Q: How does a helical minibinder grip a site where greasy and aromatic side chains lie among charged ones and exposed backbone? The target is a DNA repair protein from Halanaerobiales, possibly a single domain of it.

Target: MIIKQSILQFEIGENLSLNYGHYLRGYFANRFSEVLFHNHLQDGKLRYGYPLIQYKIVEGKPIVIGLNEGADLLGKYFLDLTELVLRNKVYKGFEKKLEVKNIKIKTTSTMKYCYQFLSPWVALNQKNYHIYLQNKNSMHFNEKEFLQRLLVGNILSFAKSIGWWVESQIFILPEVRQVMVNFKGQKLIGFVGHFYSNVALPDLIGLGNSSARGFGTIKRKVRI

Starting binder: SSELVKIIRNEIENNKYLTEEERKELREALRRYEETGEKSYIIFVLKKVIERVKNGESKAKGDDVEEDEEDKAILIIVLEILVRQVEES

Computed backbone of the complex, before any changes:
Amino acid sequence: MIIKQSILQFEIGENLSLNYGHYLRGYFANRFSEVLFHNHLQDGKLRYGYPLIQYKIVEGKPIVIGLNEGADLLGKYFLDLTELVLRNKVYKGFEKKLEVKNIKIKTTSTMKYCYQFLSPWVALNQKNYHIYLQNKNSMHFNEKEFLQRLLVGNILSFAKSIGWWVESQIFILPEVRQVMVNFKGQKLIGFVGHFYSNVALPDLIGLGNSSARGFGTIKRKVRI
Amino acid sequence: SSELVKIIRNEIENNKYLTEEERKELREALRRYEETGEKSYIIFVLKKVIERVKNGESKAKGDDVEEDEEDKAILIIVLEILVRQVEES
């Protein structure tokens, strides 16, 4: 399957922390009315599903990712983005770049890909956070298999959002460790590291919770 | 676990860098592990395959050599992870 990806990058002259993904989303969601920027339907209900526009801080830089229709929207507004207002600071006069790619999405018969998390993977929603806490100290709890199933689910959410019917089994080997994440004054459980998979995924997409705000961002690692 | 076994079986049946002799030996080792929990045989066979792949030469030509070496590197790392997970099972 082939999808369109746009990568909108800003050179604002300083490095921003990961939490600025939240402020970047807030700026775009307030400025533009289209549902994909803020995930609220015109009737006020939440749009469910994997975000086609995602807001990130990568190596200190603000980046906005668009997939398919989201890619088209970033292209539509690219020239209009001459100002950013993030956490009460106004940025003007910055360089910006829009890159547009066609990406082949597929499964392979065996594991061919390694992905690094560039930001913590927030694997746990409220339901599975409760399950995780109740079971993580049990001698019979298989944490790797639990995280593996969650990561497969995150990839299936992505697949659904692009209309991809995955007919092959998805295989995942997570190689991650638990970390604590501060997000808007809240402490959350996240995971850092990498995983191996038989799924060709685009660089810079997010997996897991708060992926629209820059968590769980992946990049393919090339190895010898 | 059932997921670990699925991953190992998929690599056995579908990875092009395994020989048919290695597949036969790994199938038997996996059967023993799955049925009895015996770890030592499958660990031994996996490690033997790892060493053979590390020492093997590329059959790819031209521009495919780099991809072939990366595919082998991924297989080696995946097998090393599977050895560790069997050891910890």

A: It has to cover the nonpolar surface while accommodating the polar groups. Binder helices 1 and 4 face target Met111, Phe171, Leu173 and Tyr196, with target Lys112, Lys144, Glu145 and Glu175 nearby. All structures and outcomes here are computed, not measured. Each variant is built on and compared with the current lead, initially the starting binder.

Q: Binder Asn10, in helix 1, hydrogen-bonds to the backbone of target Ser109 and rests against target Phe171. What does N10T do to engagement?

A: Engagement is predicted to be far weaker. No reliable pose emerges. Threonine's branch next to the backbone may fit poorly here.

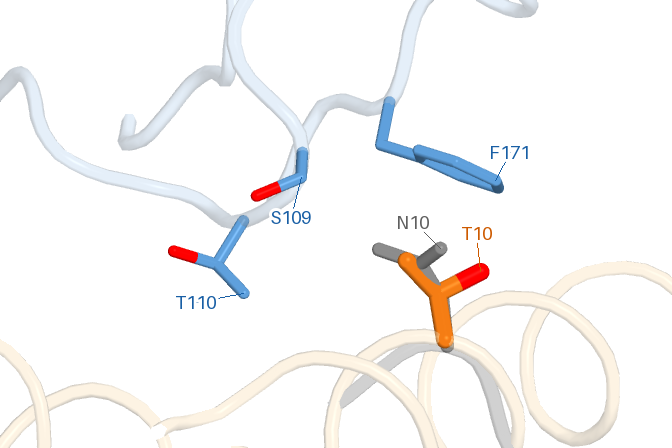
N10T near target Ser109, Thr110 and Phe171, with the old side chain gray, the new one orange and target residues blue. Only one of the repeated predictions is pictured each time, with dashes for its possible hydrogen bonds; only those that persist from model to model count as bonds in the text.

Q: With N10F replacing that same asparagine, is the complex more or less stable?

A: Much less stable, as modelled. The ring touches target Ser109, Thr110, Met111, Phe171 and Asn198, but the hydrogen bond goes, and binder Glu11 and Asn15 leave target Thr110. Its bulk may dislodge its neighbors.

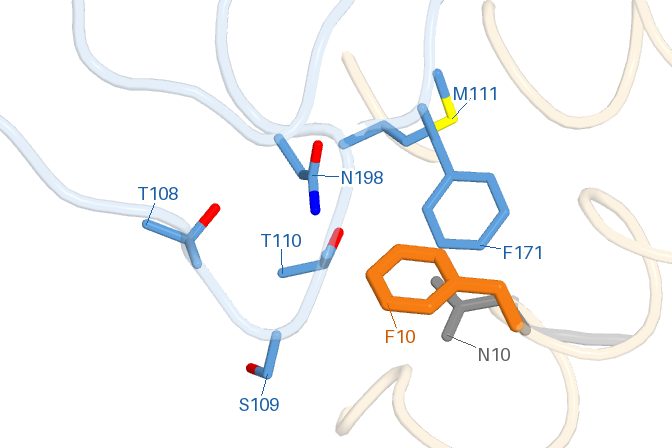
N10F among target Ser109, Thr110, Met111, Phe171 and Asn198.

Q: Binder Arg84, in helix 4, forms a salt bridge with target Glu175 but lies near the like-charged target Lys144. Tighter or looser after R84M?

A: Far looser in the prediction, with no dependable pose. The salt bridge probably outweighs the repulsion.

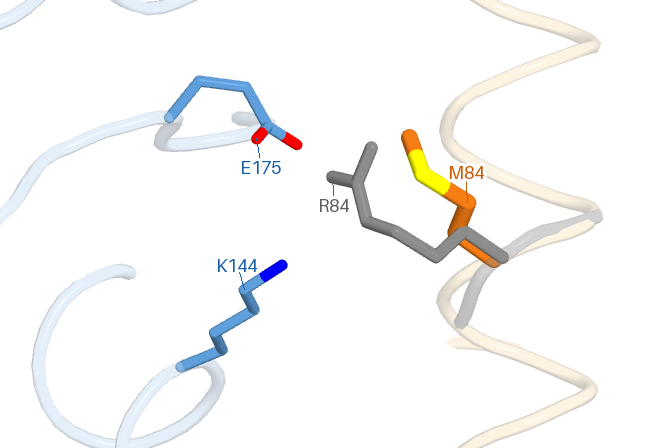
R84M beside target Lys144 and Glu175.

Q: Back at the asparagine touching target Ser109 and Phe171, does N10R make a better binder?

A: No, a poorer one is predicted. Arginine hydrogen-bonds to the backbone of target Thr108 and Ser109, but binder Glu67 loses its salt bridge with target Lys112. Accommodating the long side chain may shift the binder.

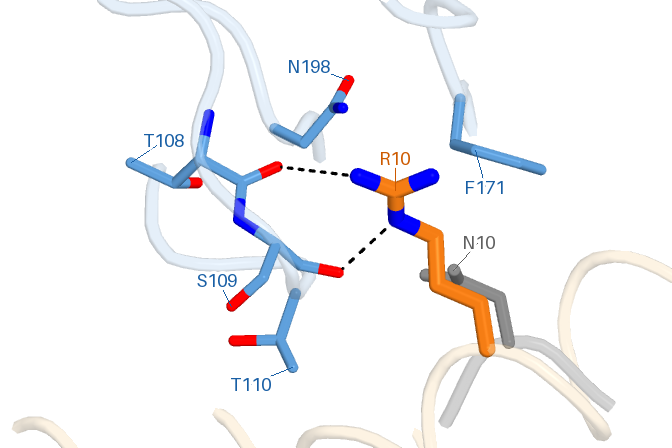
N10R near target Thr108, Ser109 and Phe171.

Q: In helix 1, binder Glu3 lies against the like-charged target Glu145, while binder Glu11 touches target Thr110 and hydrogen-bonds to the backbone of target Met111. E3R+E11R: keep or toss?

A: Toss; predicted binding worsens greatly. There is no trustworthy pose. Losing the glutamate's backbone bond could be responsible, but the two substitutions cannot be separated.

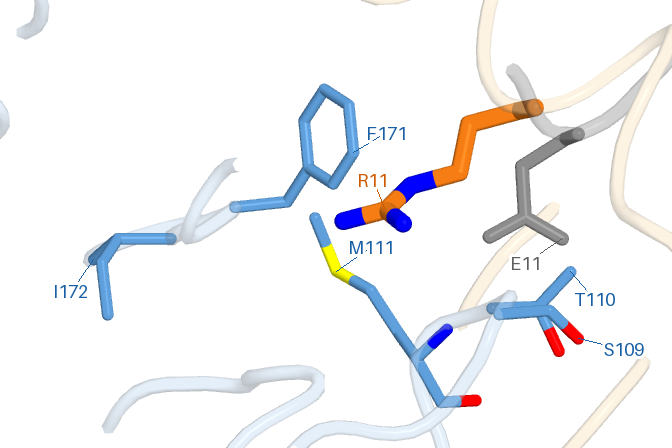
E11R near target Thr110 and Met111, with the variant laid onto the earlier design's pose.

Q: Binder Ile7 contacts target Met111 and Leu173 from helix 1, and binder Ile81 contacts target Leu173, Glu175 and Tyr196 from helix 4. What follows from I7W+I81R?

A: Probably much weaker engagement. The model finds no convincing placement. A bulky ring or a long charged side chain could disrupt this largely nonpolar patch, and either may be at fault.

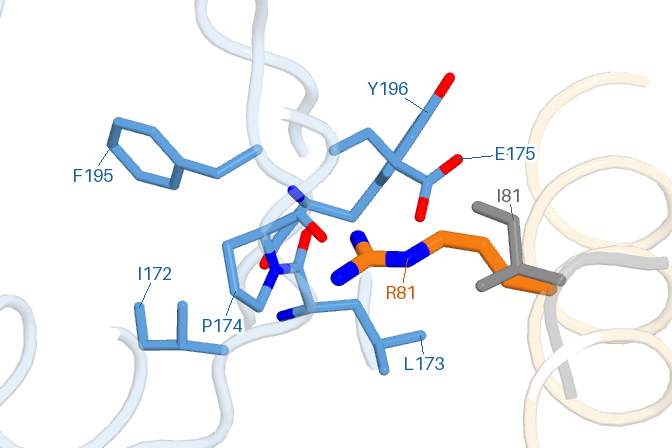
I81R near target Leu173, Glu175 and Tyr196, with the variant laid onto the earlier design's pose.

Q: E3M replaces the binder glutamate beside target Glu145. More or less stable?

A: More stable, by prediction, and it becomes the current lead. Binder Met3 lies against target Glu145 and Gln148 and makes a backbone hydrogen bond to that glutamate, while binder Ile7 gains target Phe171. Trading charge repulsion for neutral packing likely helps.

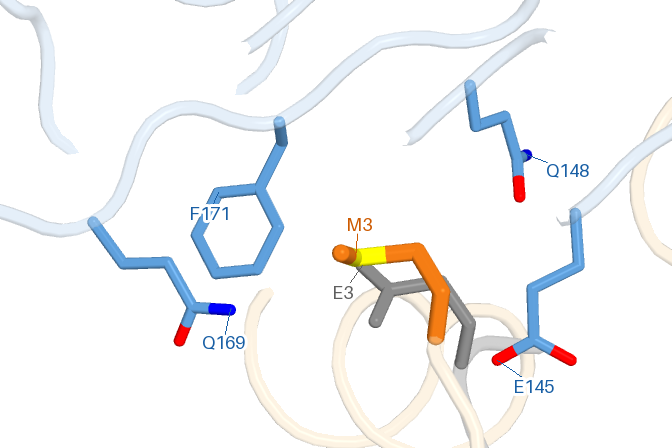
E3M beside target Glu145 and Gln148.

Q: Binder Asn14, late in helix 1, rests on target Ser109. Tighter or looser with N14T?

A: Looser, as computed. Threonine adds a hydrogen bond to that serine's backbone, but binder Glu11 stops packing on target Thr110. The new bond may not repay the disturbance.

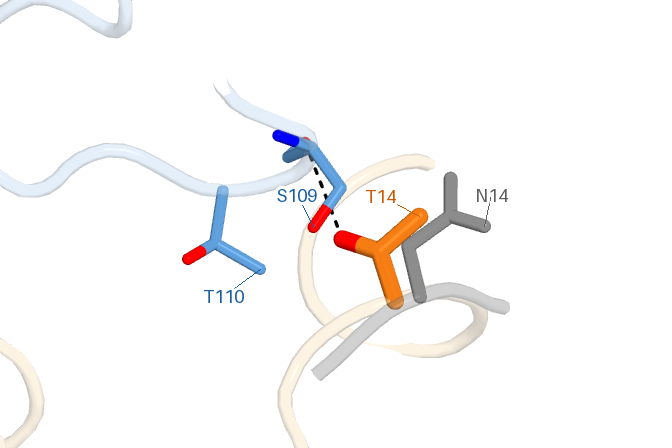
N14T beside target Ser109 and Thr110.

Q: Binder Asn10 still meets target Ser109 and Phe171. Does N10H beat the current lead?

A: No, it is predicted to bind far more poorly. Histidine keeps both interactions, though binder Glu11 slips off target Thr110. As with phenylalanine, a ring may be awkward here, but the contacts hardly explain so large a drop.

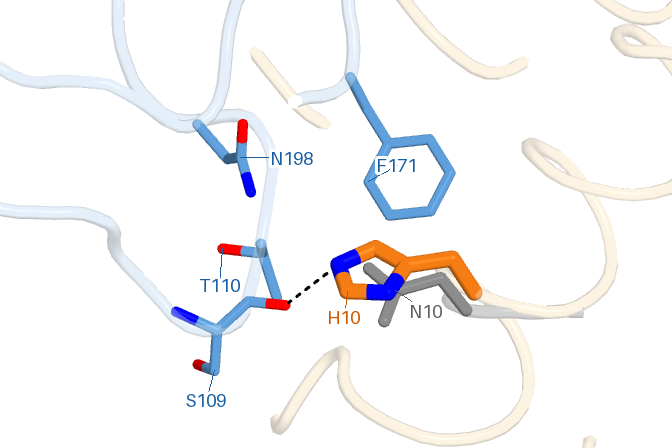
N10H near target Ser109, Thr110 and Phe171.

Q: Binder Ile7 now touches target Met111, Phe171 and Leu173, and binder Gln85, in helix 4, touches target Lys144. Keep or toss I7V+Q85D?

A: Predicted binding is about unchanged, so the current lead stays. Valine loses target Phe171, and binder Ile81 loses target Leu173. Aspartate pairs with target Lys144, but binder Glu88 gives up its salt bridge to that lysine. Gains and losses may cancel.

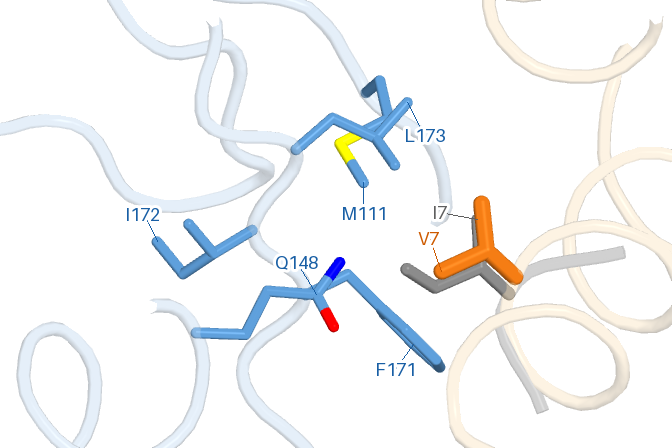
I7V near target Met111, Phe171 and Leu173.

Q: Binder Lys6, in helix 1, only grazes target Gln169 and Phe171. How does K6L affect engagement?

A: Probably no real change, and it is not kept. Leucine merely brushes target Phe171, and binder Glu88 loses its salt bridge. The position seems too peripheral to offer much packing.

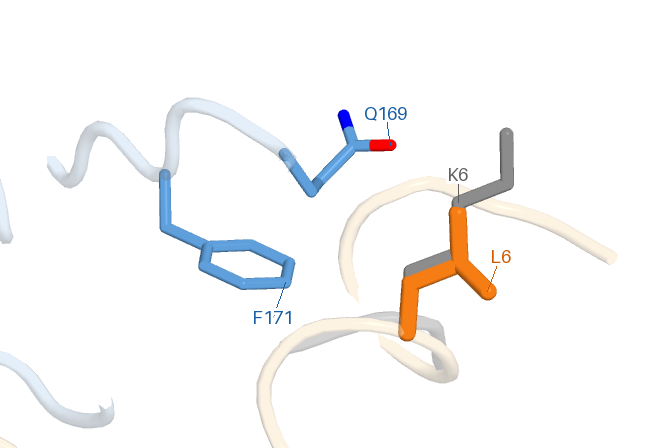
K6L near target Gln169 and Phe171.

Q: If N10V replaces the asparagine bonded to target Ser109, is the complex more or less stable?

A: Less stable in the model. Valine keeps target Phe171 but loses the hydrogen bond, although binder Asn14 now makes one to that serine. Like threonine, it branches beside the backbone, which may suit this helical position badly.

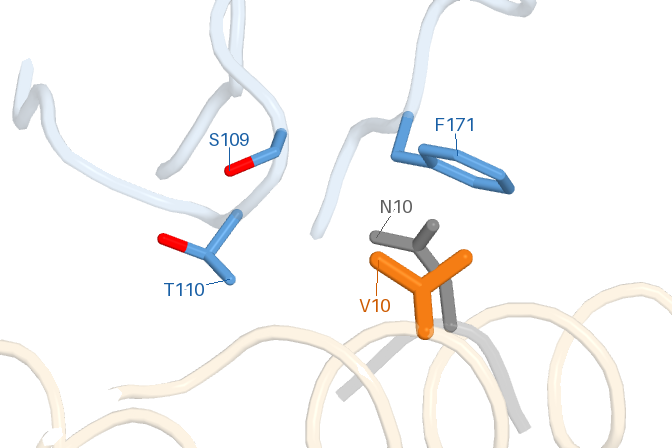
N10V near target Ser109, Thr110 and Phe171.

Q: Binder Ile77, in helix 4, lies against target Tyr196 and Ile224. Tighter or looser after I77A?

A: Tighter is the prediction, making this the current lead. Alanine touches only the tyrosine. The contacts do not explain the gain, though alanine favors helices and might relieve crowding.

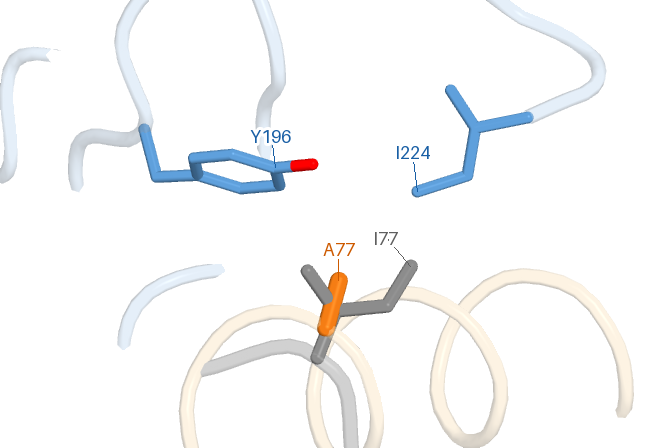
I77A beside target Tyr196 and Ile224.

Q: In helix 4, binder Glu80 has no lasting target contact, while binder Ile81 meets target Leu173, Glu175 and Tyr196. Is E80K+I81V a better binder?

A: Yes, by prediction, and both substitutions carry forward. Lysine also makes no lasting contact, and valine keeps target Leu173 and Glu175 but loses Tyr196. Binder Ile7 loses target Phe171, and binder Val78 loses target Leu173. Altered charge or an easier fit might help, but neither substitution can be credited alone.

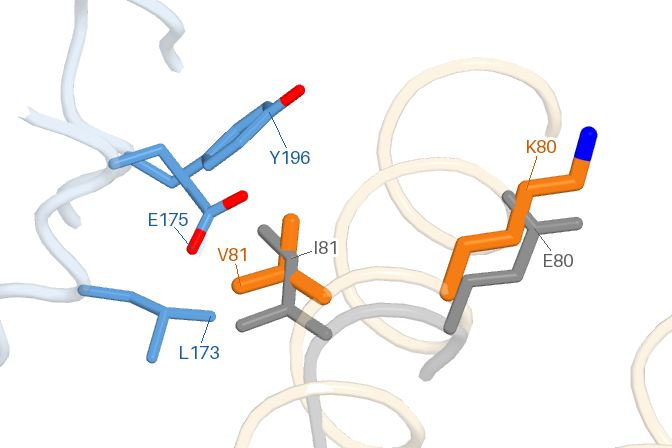
E80K+I81V with target Leu173, Glu175 and Tyr196.

Q: Binder Ile74, in helix 4, sits against target Lys112 and Ile224. I74E: keep or toss?

A: Toss; computed binding falls sharply. Glutamate touches the lysine without forming a salt bridge and loses target Ile224. Binder Met3 and Glu11 also lose their hydrogen bonds. This spot probably needs nonpolar packing despite the nearby charge.

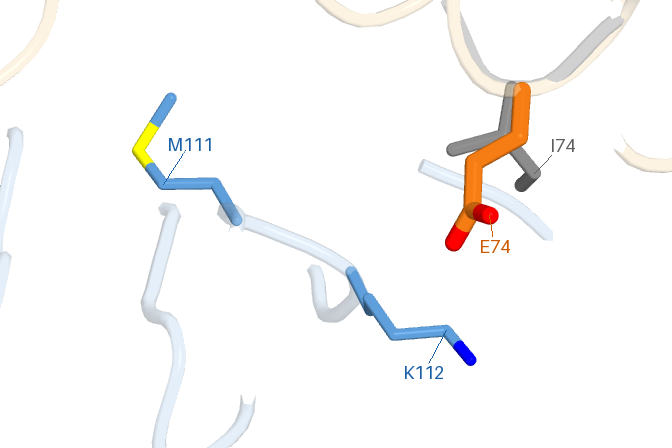
I74E near target Met111 and Lys112, with the old binder laid onto the new pose.

Q: What does N10L do to engagement, replacing the asparagine at target Ser109 and Phe171?

A: Probably little, so the current lead stands. Leucine contacts target Ser109, Thr110, Met111 and Phe171, while binder Asn14 bonds to the serine's backbone. Leucine resembles asparagine in size and branching. Since histidine keeps the hydrogen bond yet fares badly, shape seems to matter more than that bond.

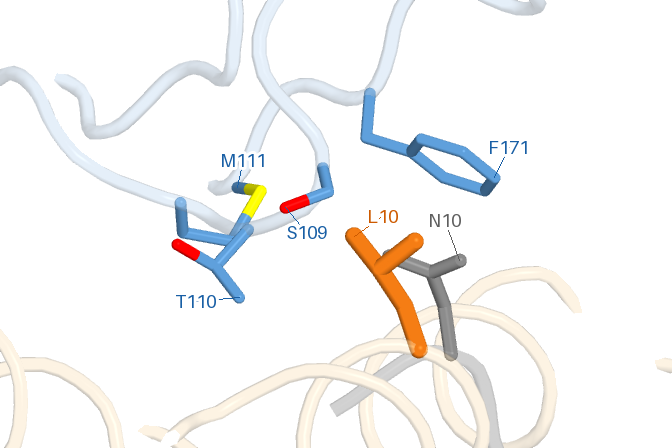
N10L among target Ser109, Thr110, Met111 and Phe171.

Q: Which design is best overall?

A: The one carrying E3M+I77A+E80K+I81V. It is predicted to bind far better than the starting binder, with a confidently modelled interface.

Final binder: SSMLVKIIRNEIENNKYLTEEERKELREALRRYEETGEKSYIIFVLKKVIERVKNGESKAKGDDVEEDEEDKAILIAVLKVLVRQVEES

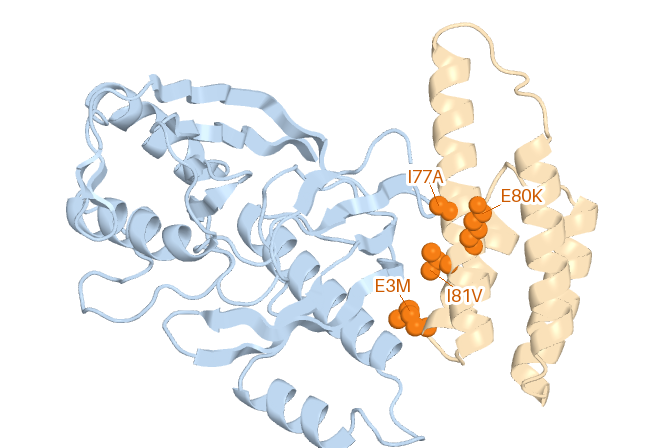
The whole final complex, with the target pale blue, the binder pale orange and side chains that differ from the start as orange spheres.

Q: What does this target want from a binder?

A: On helix 1, the predictions favor neutral methionine at position 3 beside target Glu145, and a modest aliphatic residue at 7 against target Met111. Position 10 suits asparagine or leucine between target Ser109 and Phe171, and the best design retains Glu11, bonded to the backbone of target Met111.

On helix 4, they favor nonpolar Ile74 against target Lys112 and Ile224, small Ala77 against target Tyr196, and Arg84 paired with target Glu175. Binder Val78 and Leu82 complete the nonpolar patch, with Val81 favored as tested alongside Lys80. Binder Gln85 and Glu88 meet target Lys144.

They disfavor rings, arginine, threonine and valine at 10, threonine at 14, glutamate at 74 and methionine at 84, as well as the pairs E3R+E11R and I7W+I81R. At this site, extra contacts alone do not ensure stronger predicted binding.